# Editing a minibinder against a streptococcal cyclophilin-like domain

This site on a Streptococcus cyclophilin-like domain-containing protein mixes aromatic rings with charged and polar groups, spread over strands and loops. A binder has to cover the rings without stranding polar atoms that lose their water. Every structure and binding outcome here is computed, and none is measured.

Target: MFLISIHEERFELQLLDSPAAREFEALLPLTIEMKHVNSNEVYATLGTRFTSEDKKAGQIYAGDLKLWNGEGLVLFYHDFPSQYAYTDLGTVVNVKGLAQALSHSSRVTFMKV

Starting binder: DEELINYVIQKVIYGLLIGPSQNSEFFDYEEASSYLSEVIEELKEKGYSEEEIKEKASEEFEEYLQ

Structure prediction before any mutation:
Amino acid sequence: MFLISIHEERFELQLLDSPAAREFEALLPLTIEMKHVNSNEVYATLGTRFTSEDKKAGQIYAGDLKLWNGEGLVLFYHDFPSQYAYTDLGTVVNVKGLAQALSHSSRVTFMKV
Amino acid sequence: DEELINYVIQKVIYGLLIGPSQNSEFFDYEEASSYLSEVIEELKEKGYSEEEIKEKASEEFEEYLQ
């Protein structure tokens, strides 16, 4: 089982069974300082290049975890249409409180339990 | 070229870490897209590779946002 911890709140994460998601899993536990962008997401580069399968997002949902350009980790906290391409990594199972937690802190810990 | 334009815009936005609500103060999407379409066409005419176009157009777009 995977978790995201933000500002004393925990969220269950489901990772895909894909090359990119497995490469991400291998980095866990990971604490990373992320930055708010576009009032929709937090972003941080991982410092390494991942296997990626970019595709146009179409519709993004709060809780989506994606990879941008093979190197950038993106966690979305709003629903919106997007014309940009990403590689899917996984999704947060229950997004209740996710945007609020990220408004208090953008220091995000990803872990396997 | 739409995919290439969107790649350049997103690369610069993430690179500058333009925060909440700042995007609308920095550019109009339709104007930026039109500008980048012209830049990309000129670079293609000069024979640059796709990777070179990505880099050069990103530099042009950063200057455009000043």

The 66-residue binder approaches with its first helix, the following loop and part of its second helix. A script chooses edits to the best design so far, which I call the reference.

## Serine in place of Ile13, tryptophan in place of Leu17

Modelled with the target, this design appears to be a much stronger binder. In the loop, Trp17 keeps leucine's contact with target Lys35 and adds Tyr43, plausibly through its broader face. Ser13, on the first helix, gives up only glancing contacts. The pair cannot be separated here, and both enter the reference.

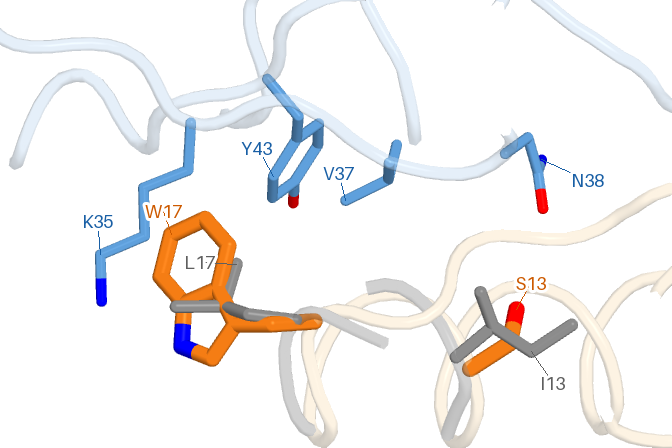
Binder Trp17 and Ser13 near target Lys35, Val37, Asn38 and Tyr43, with old side chains gray, new ones orange and target residues blue. Only one of the repeated predictions is pictured each time, with dashes for its possible hydrogen bonds; the description keeps to bonds found in a majority of the models.

## Glycine in place of Trp17, glutamate in place of Gln22

With these edits, the predicted verdict is severe impairment. Loop residue Glu22 gains packing and a hydrogen bond with target Gln83, but glycine surrenders the packing on target Lys35 and Tyr43.

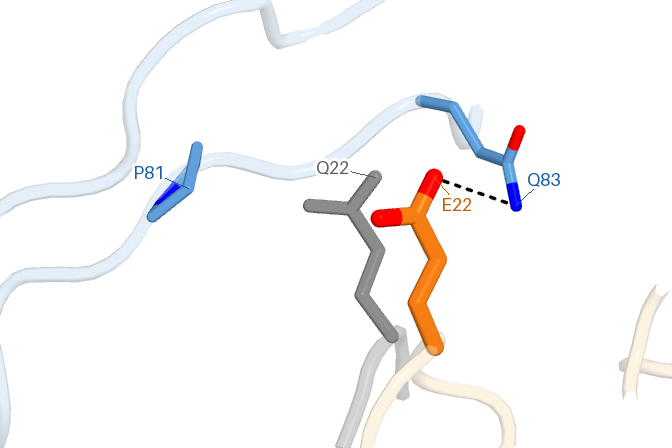
Glutamate in place of Gln22, beside target Pro81 and Gln83.

## Glycine in place of Trp17

This edit alone sharply reduces predicted affinity. Stripping the ring from target Lys35 and Tyr43, and perhaps loosening the loop, is therefore costly even without Glu22.

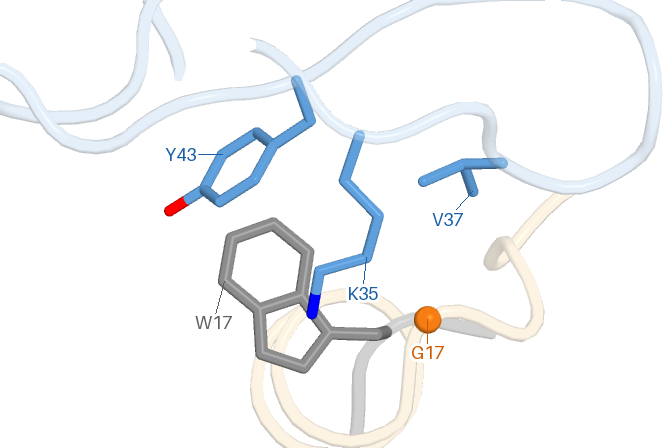
Glycine in place of Trp17, near target Lys35, Val37 and Tyr43.

## Aspartate in place of Tyr14

This design is predicted to fall far short of the reference. From the first helix, Tyr14 lies against target Tyr43, Trp68 and Tyr86 and hydrogen-bonds to Glu41 and Tyr86. Aspartate, which yields no reliable complex, would remove the ring and bring negative charge toward that glutamate.

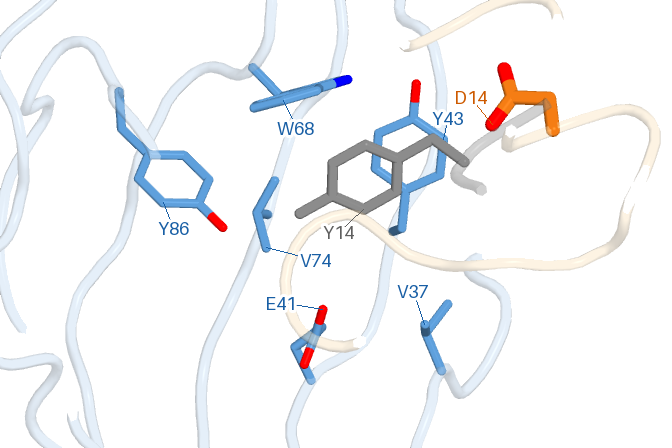
Aspartate in place of Tyr14, among target Glu41, Tyr43, Trp68 and Tyr86.

## Valine in place of Tyr14

With valine here, computed binding is much weaker than for the reference. The binder again cannot be placed with confidence. Hydrophobicity alone seems insufficient without tyrosine's reach and hydroxyl.

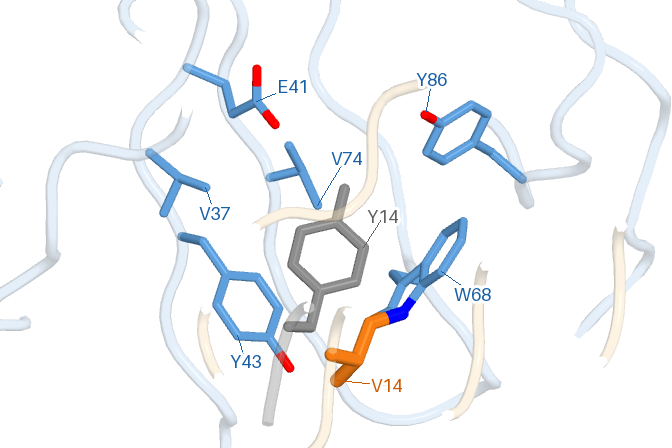
Valine in place of Tyr14, among target Glu41, Tyr43, Trp68 and Tyr86.

## Methionine in place of Pro20

The modelled variant looks a far weaker binder. Pro20 rests on target Tyr84 while its backbone hydrogen-bonds to Asn38. Methionine leaves the docking uncertain, possibly because proline's ring holds the loop in shape.

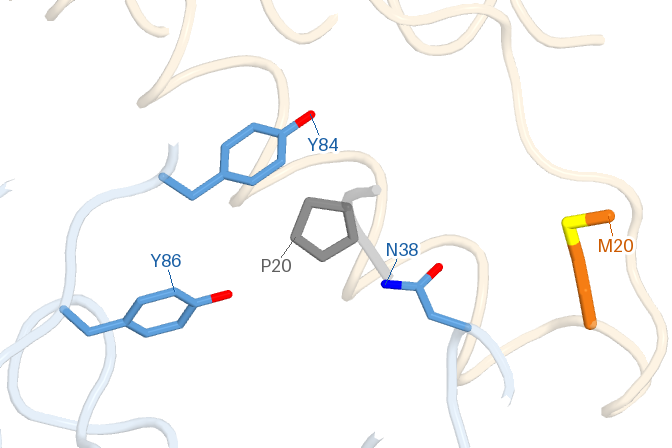
Methionine in place of Pro20, overlaid on the reference pose near target Asn38, Tyr84 and Tyr86.

## Glutamate in place of Ser21

Introducing glutamate brings a predicted improvement. Serine offers only a backbone hydrogen bond to target Tyr84. Glu21 reaches target Ile60, Phe80 and Tyr84, hydrogen-bonds to Ser82 and Tyr86, and engages Asn38 and Asn40 through its backbone. Its length may be what helps, and this design becomes the reference.

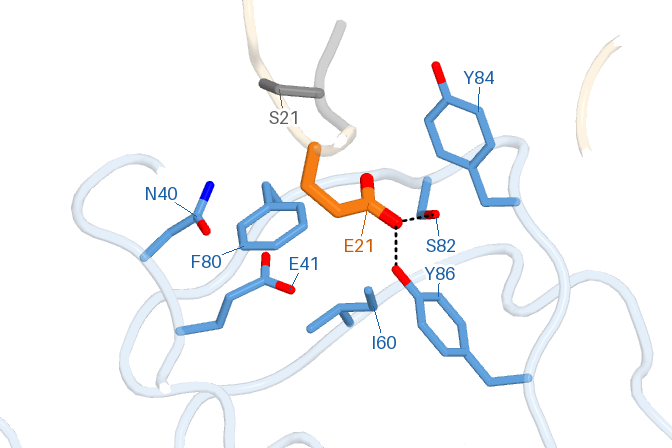
Glutamate in place of Ser21, among target Asn40, Ile60, Phe80, Ser82, Tyr84 and Tyr86.

## Phenylalanine in place of Tyr14, tyrosine in place of Ile18

Together these edits greatly reduce computed affinity. No dependable pose emerges. Phenylalanine lacks the hydroxyl for bonding to target Glu41 and Tyr86, while Tyr18 adds bulk where the loop only skims target Val37 and Asn38. Either could be responsible.

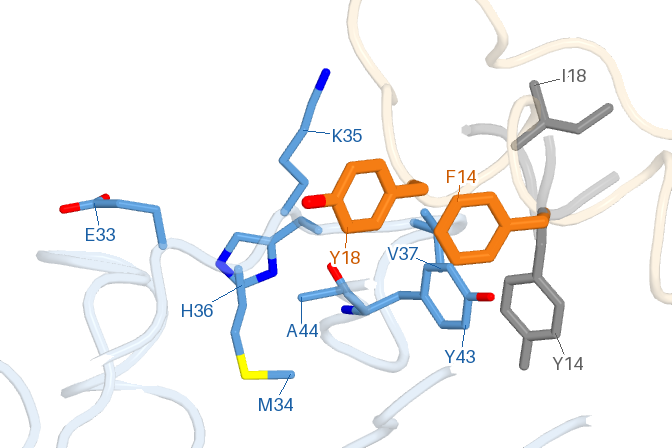
Phenylalanine in place of Tyr14 and tyrosine in place of Ile18, overlaid on the reference pose near target Lys35, Val37 and Tyr43.

## Tryptophan in place of Tyr29

This binder is predicted to underperform the reference badly. On the second helix, Tyr29 lies against target Gln83 and Tyr84. Tryptophan trades the Tyr84 packing for a hydrogen bond, while binder Asn6 and Gln10 lose their bonds to the target backbone. The larger ring may unseat the first helix.

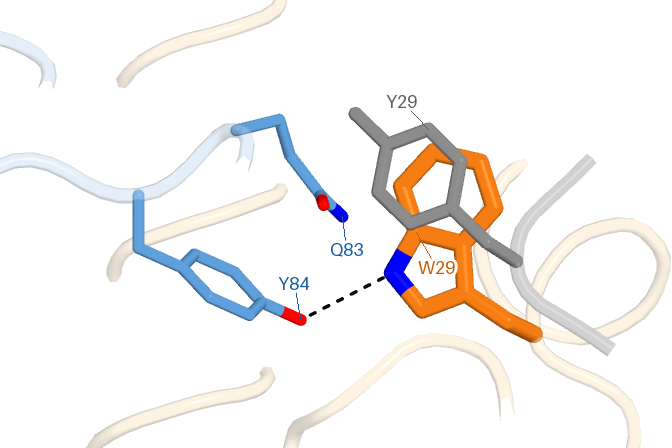
Tryptophan in place of Tyr29, beside target Gln83 and Tyr84.

## Leucine in place of Tyr29

With leucine, predicted binding is about the same as for the reference. It keeps target Gln83 and loses Tyr84, while binder Asn6 gains contacts with Gln83. A ring seems dispensable here, though the reference keeps Tyr29.

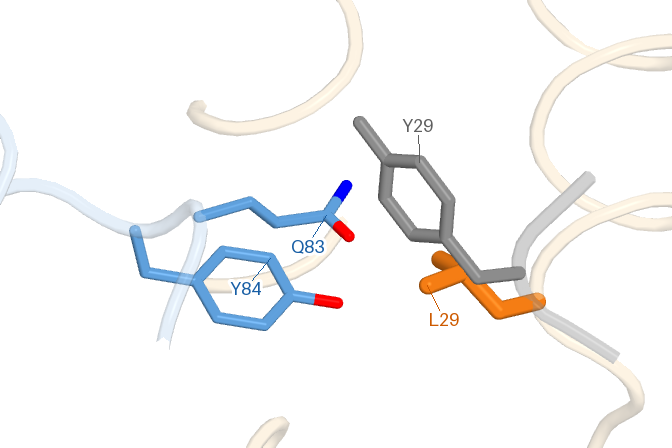
Leucine in place of Tyr29, beside target Gln83 and Tyr84.

## Isoleucine in place of Lys11

In the modelled complex, this design seems a much weaker binder. Ile11 keeps lysine's contact with target Trp68 and adds Asn69, but its helix neighbours Tyr7 and Gln10 stop packing on Trp68. A branched side chain may crowd a ring that slender lysine shares easily.

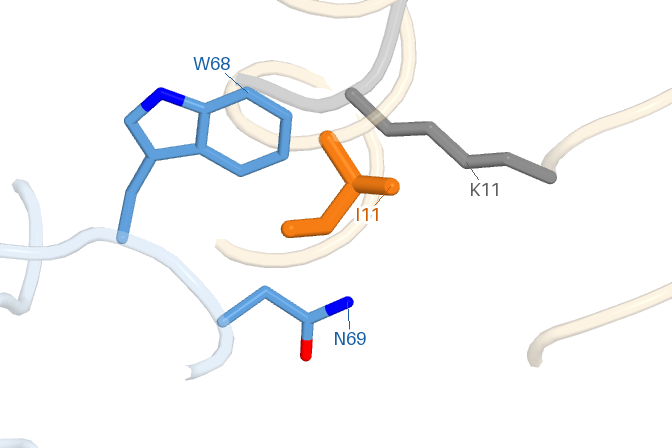
Isoleucine in place of Lys11, beside target Trp68 and Asn69.

## Arginine in place of Tyr7, phenylalanine in place of Lys11

If both are introduced, the expected result is a large loss of binding. The original residues both lean on target Trp68, and exchanging the positions of ring and positive charge gives no convincing complex. Neither edit can be blamed individually.

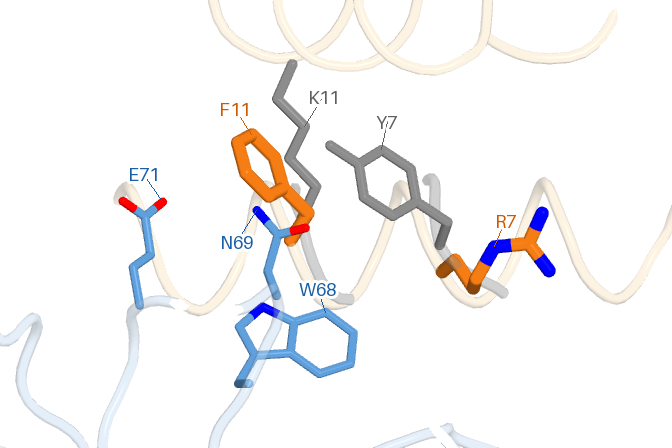
Arginine in place of Tyr7 and phenylalanine in place of Lys11, near target Trp68, Asn69 and Glu71.

## Phenylalanine in place of Glu21

This edit cuts predicted affinity steeply. Glutamate's whole network disappears, leaving only packing on target Asn38. A rigid ring probably cannot follow the same path toward target Phe80 and Tyr84.

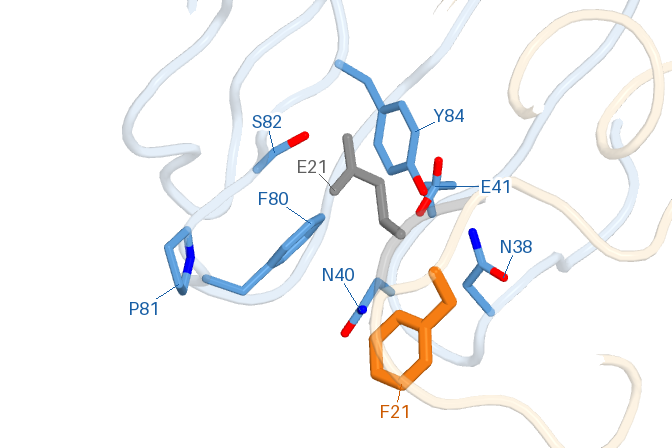
Phenylalanine in place of Glu21, near target Asn38, Phe80, Ser82 and Tyr84.

## Asparagine in place of Tyr14

The asparagine design trails the reference widely in the predictions. It finds no settled pose. An amide can hydrogen-bond, but is presumably too short to reach target Glu41 and Tyr86 or cover the surrounding rings.

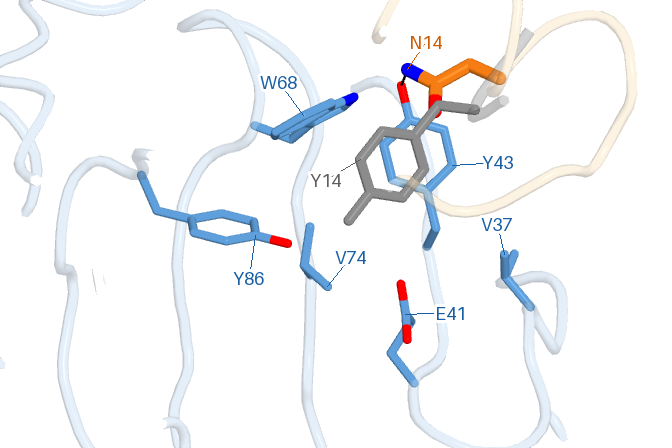
Asparagine in place of Tyr14, among target Glu41, Tyr43, Trp68 and Tyr86.

## Arginine in place of Lys11, lysine in place of Ile18

With this pair, modelled binding is far weaker than for the reference. Arg11 still meets target Trp68, and Lys18 only grazes target Lys35. The binder shifts, however, and its Pro20 leaves target Tyr84. Which edit drives the movement is unclear.

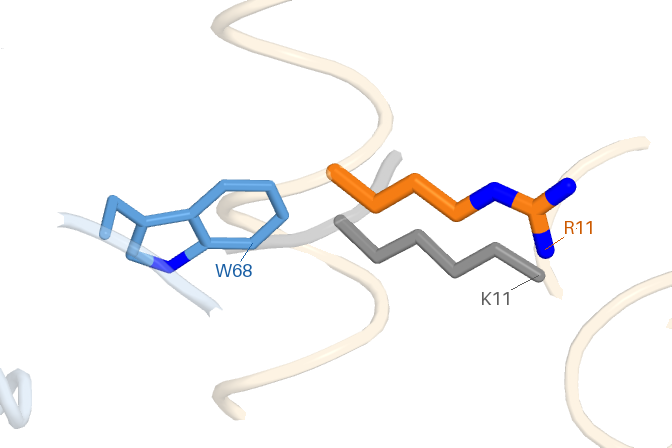
Arginine in place of Lys11, beside target Trp68.

## Serine in place of Glu21, alanine in place of Ser34

Modelled in the complex, this variant appears a weaker binder. Serine merely brushes target Asn38 and Tyr84, whereas binder position 34, on the second helix, makes no lasting contact either way. The earlier gain from glutamate points to the reversion as the likely cause.

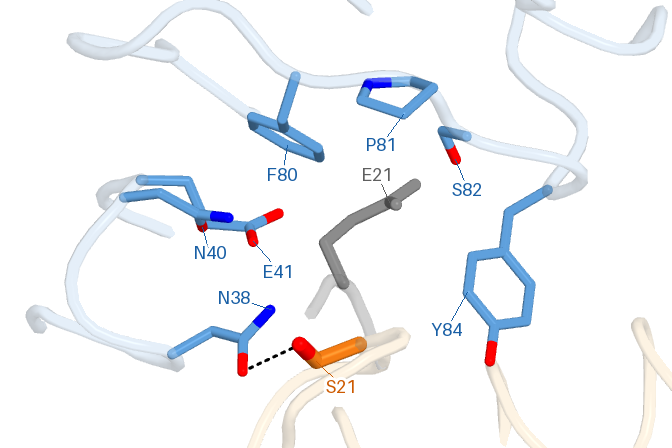
Serine in place of Glu21, near target Asn38, Phe80, Ser82 and Tyr84.

## Lysine in place of Trp17

Introducing lysine gives a predicted impairment. It retains target Lys35 but loses Val37 and Tyr43. The narrow chain covers less surface than tryptophan, and the like charges may repel.

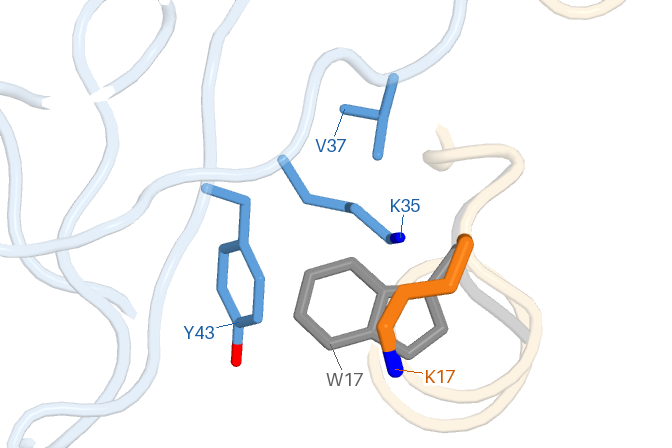
Lysine in place of Trp17, near target Lys35, Val37 and Tyr43.

## Methionine in place of Glu21

This edit enhances predicted affinity. Methionine gives up glutamate's network for a backbone hydrogen bond to target Tyr84. Meanwhile, binder Ile18 and Pro20 gain backbone bonds to target Asn38, and binder Gln22 bonds to target Ser82. The contacts do not fully explain the gain, though a flexible, uncharged chain may let the loop settle better. Met21 joins the reference.

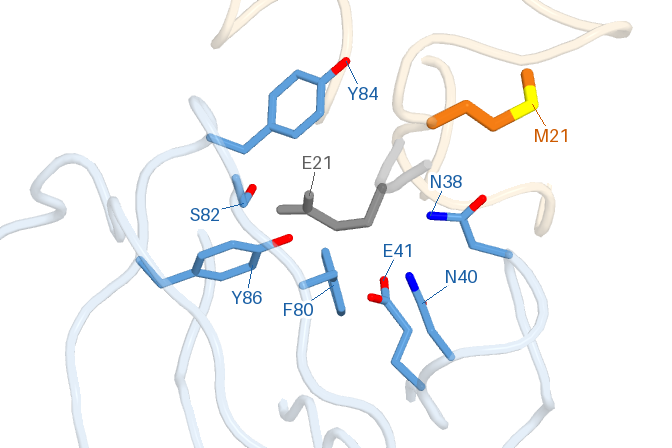
Methionine in place of Glu21, near target Asn38, Phe80, Ser82 and Tyr84.

## Glutamine in place of Gly19

This design is computed to underperform the reference by a wide margin. Gly19 passes lightly over target Val37 and Asn38, and glutamine leaves no trustworthy pose. The loop may lack room for a side chain, or need backbone angles that favor glycine.

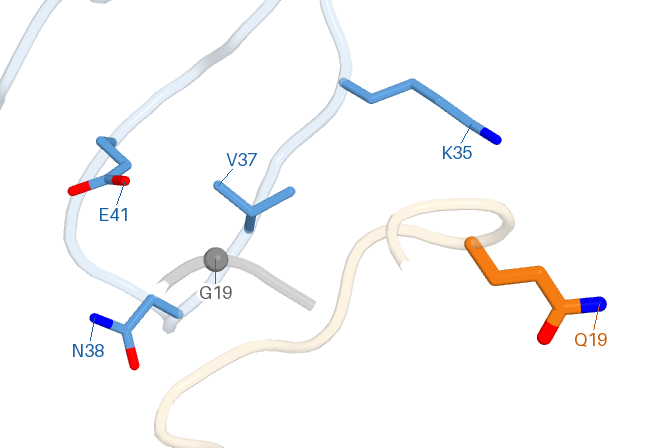
Glutamine in place of Gly19, overlaid on the reference pose near target Lys35, Val37, Asn38 and Glu41.

## What this target wants

The best design carries Ser13, Trp17 and Met21. It has a confidently modelled interface and is predicted to bind far better than the starting design.

Final binder: DEELINYVIQKVSYGLWIGPMQNSEFFDYEEASSYLSEVIEELKEKGYSEEEIKEKASEEFEEYLQ

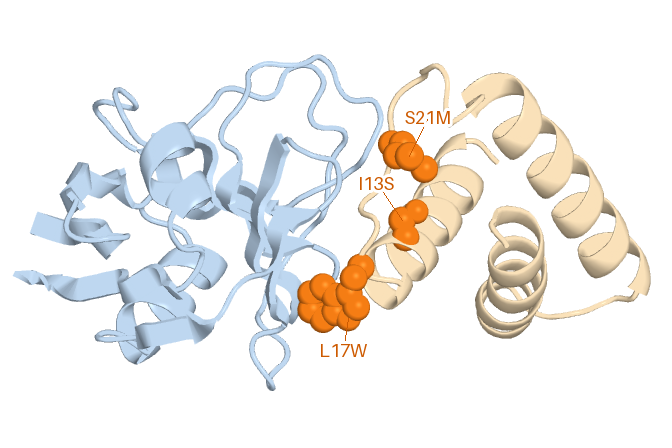
The final complex, with the target pale blue, the binder pale orange and side chains that differ from the start as orange spheres.

On the binder's first helix, the predictions favor tyrosine at position 14, packing among target Tyr43, Trp68 and Tyr86 and hydrogen-bonding to Glu41. Smaller residues fare badly there, whether charged, polar or hydrophobic. They also favor keeping binder Tyr7, Gln10 and Lys11 together on target Trp68, and avoiding isoleucine at 11.

In the binder's loop, they favor a broad ring at 17 against target Lys35 and Tyr43, with Gly19 and Pro20 left intact. Position 21 does best with a long, flexible chain, methionine ahead of glutamate, and worse with short serine or rigid phenylalanine. On the second helix, position 29 accepts tyrosine or leucine against target Gln83, but the predictions advise against the bulk of tryptophan.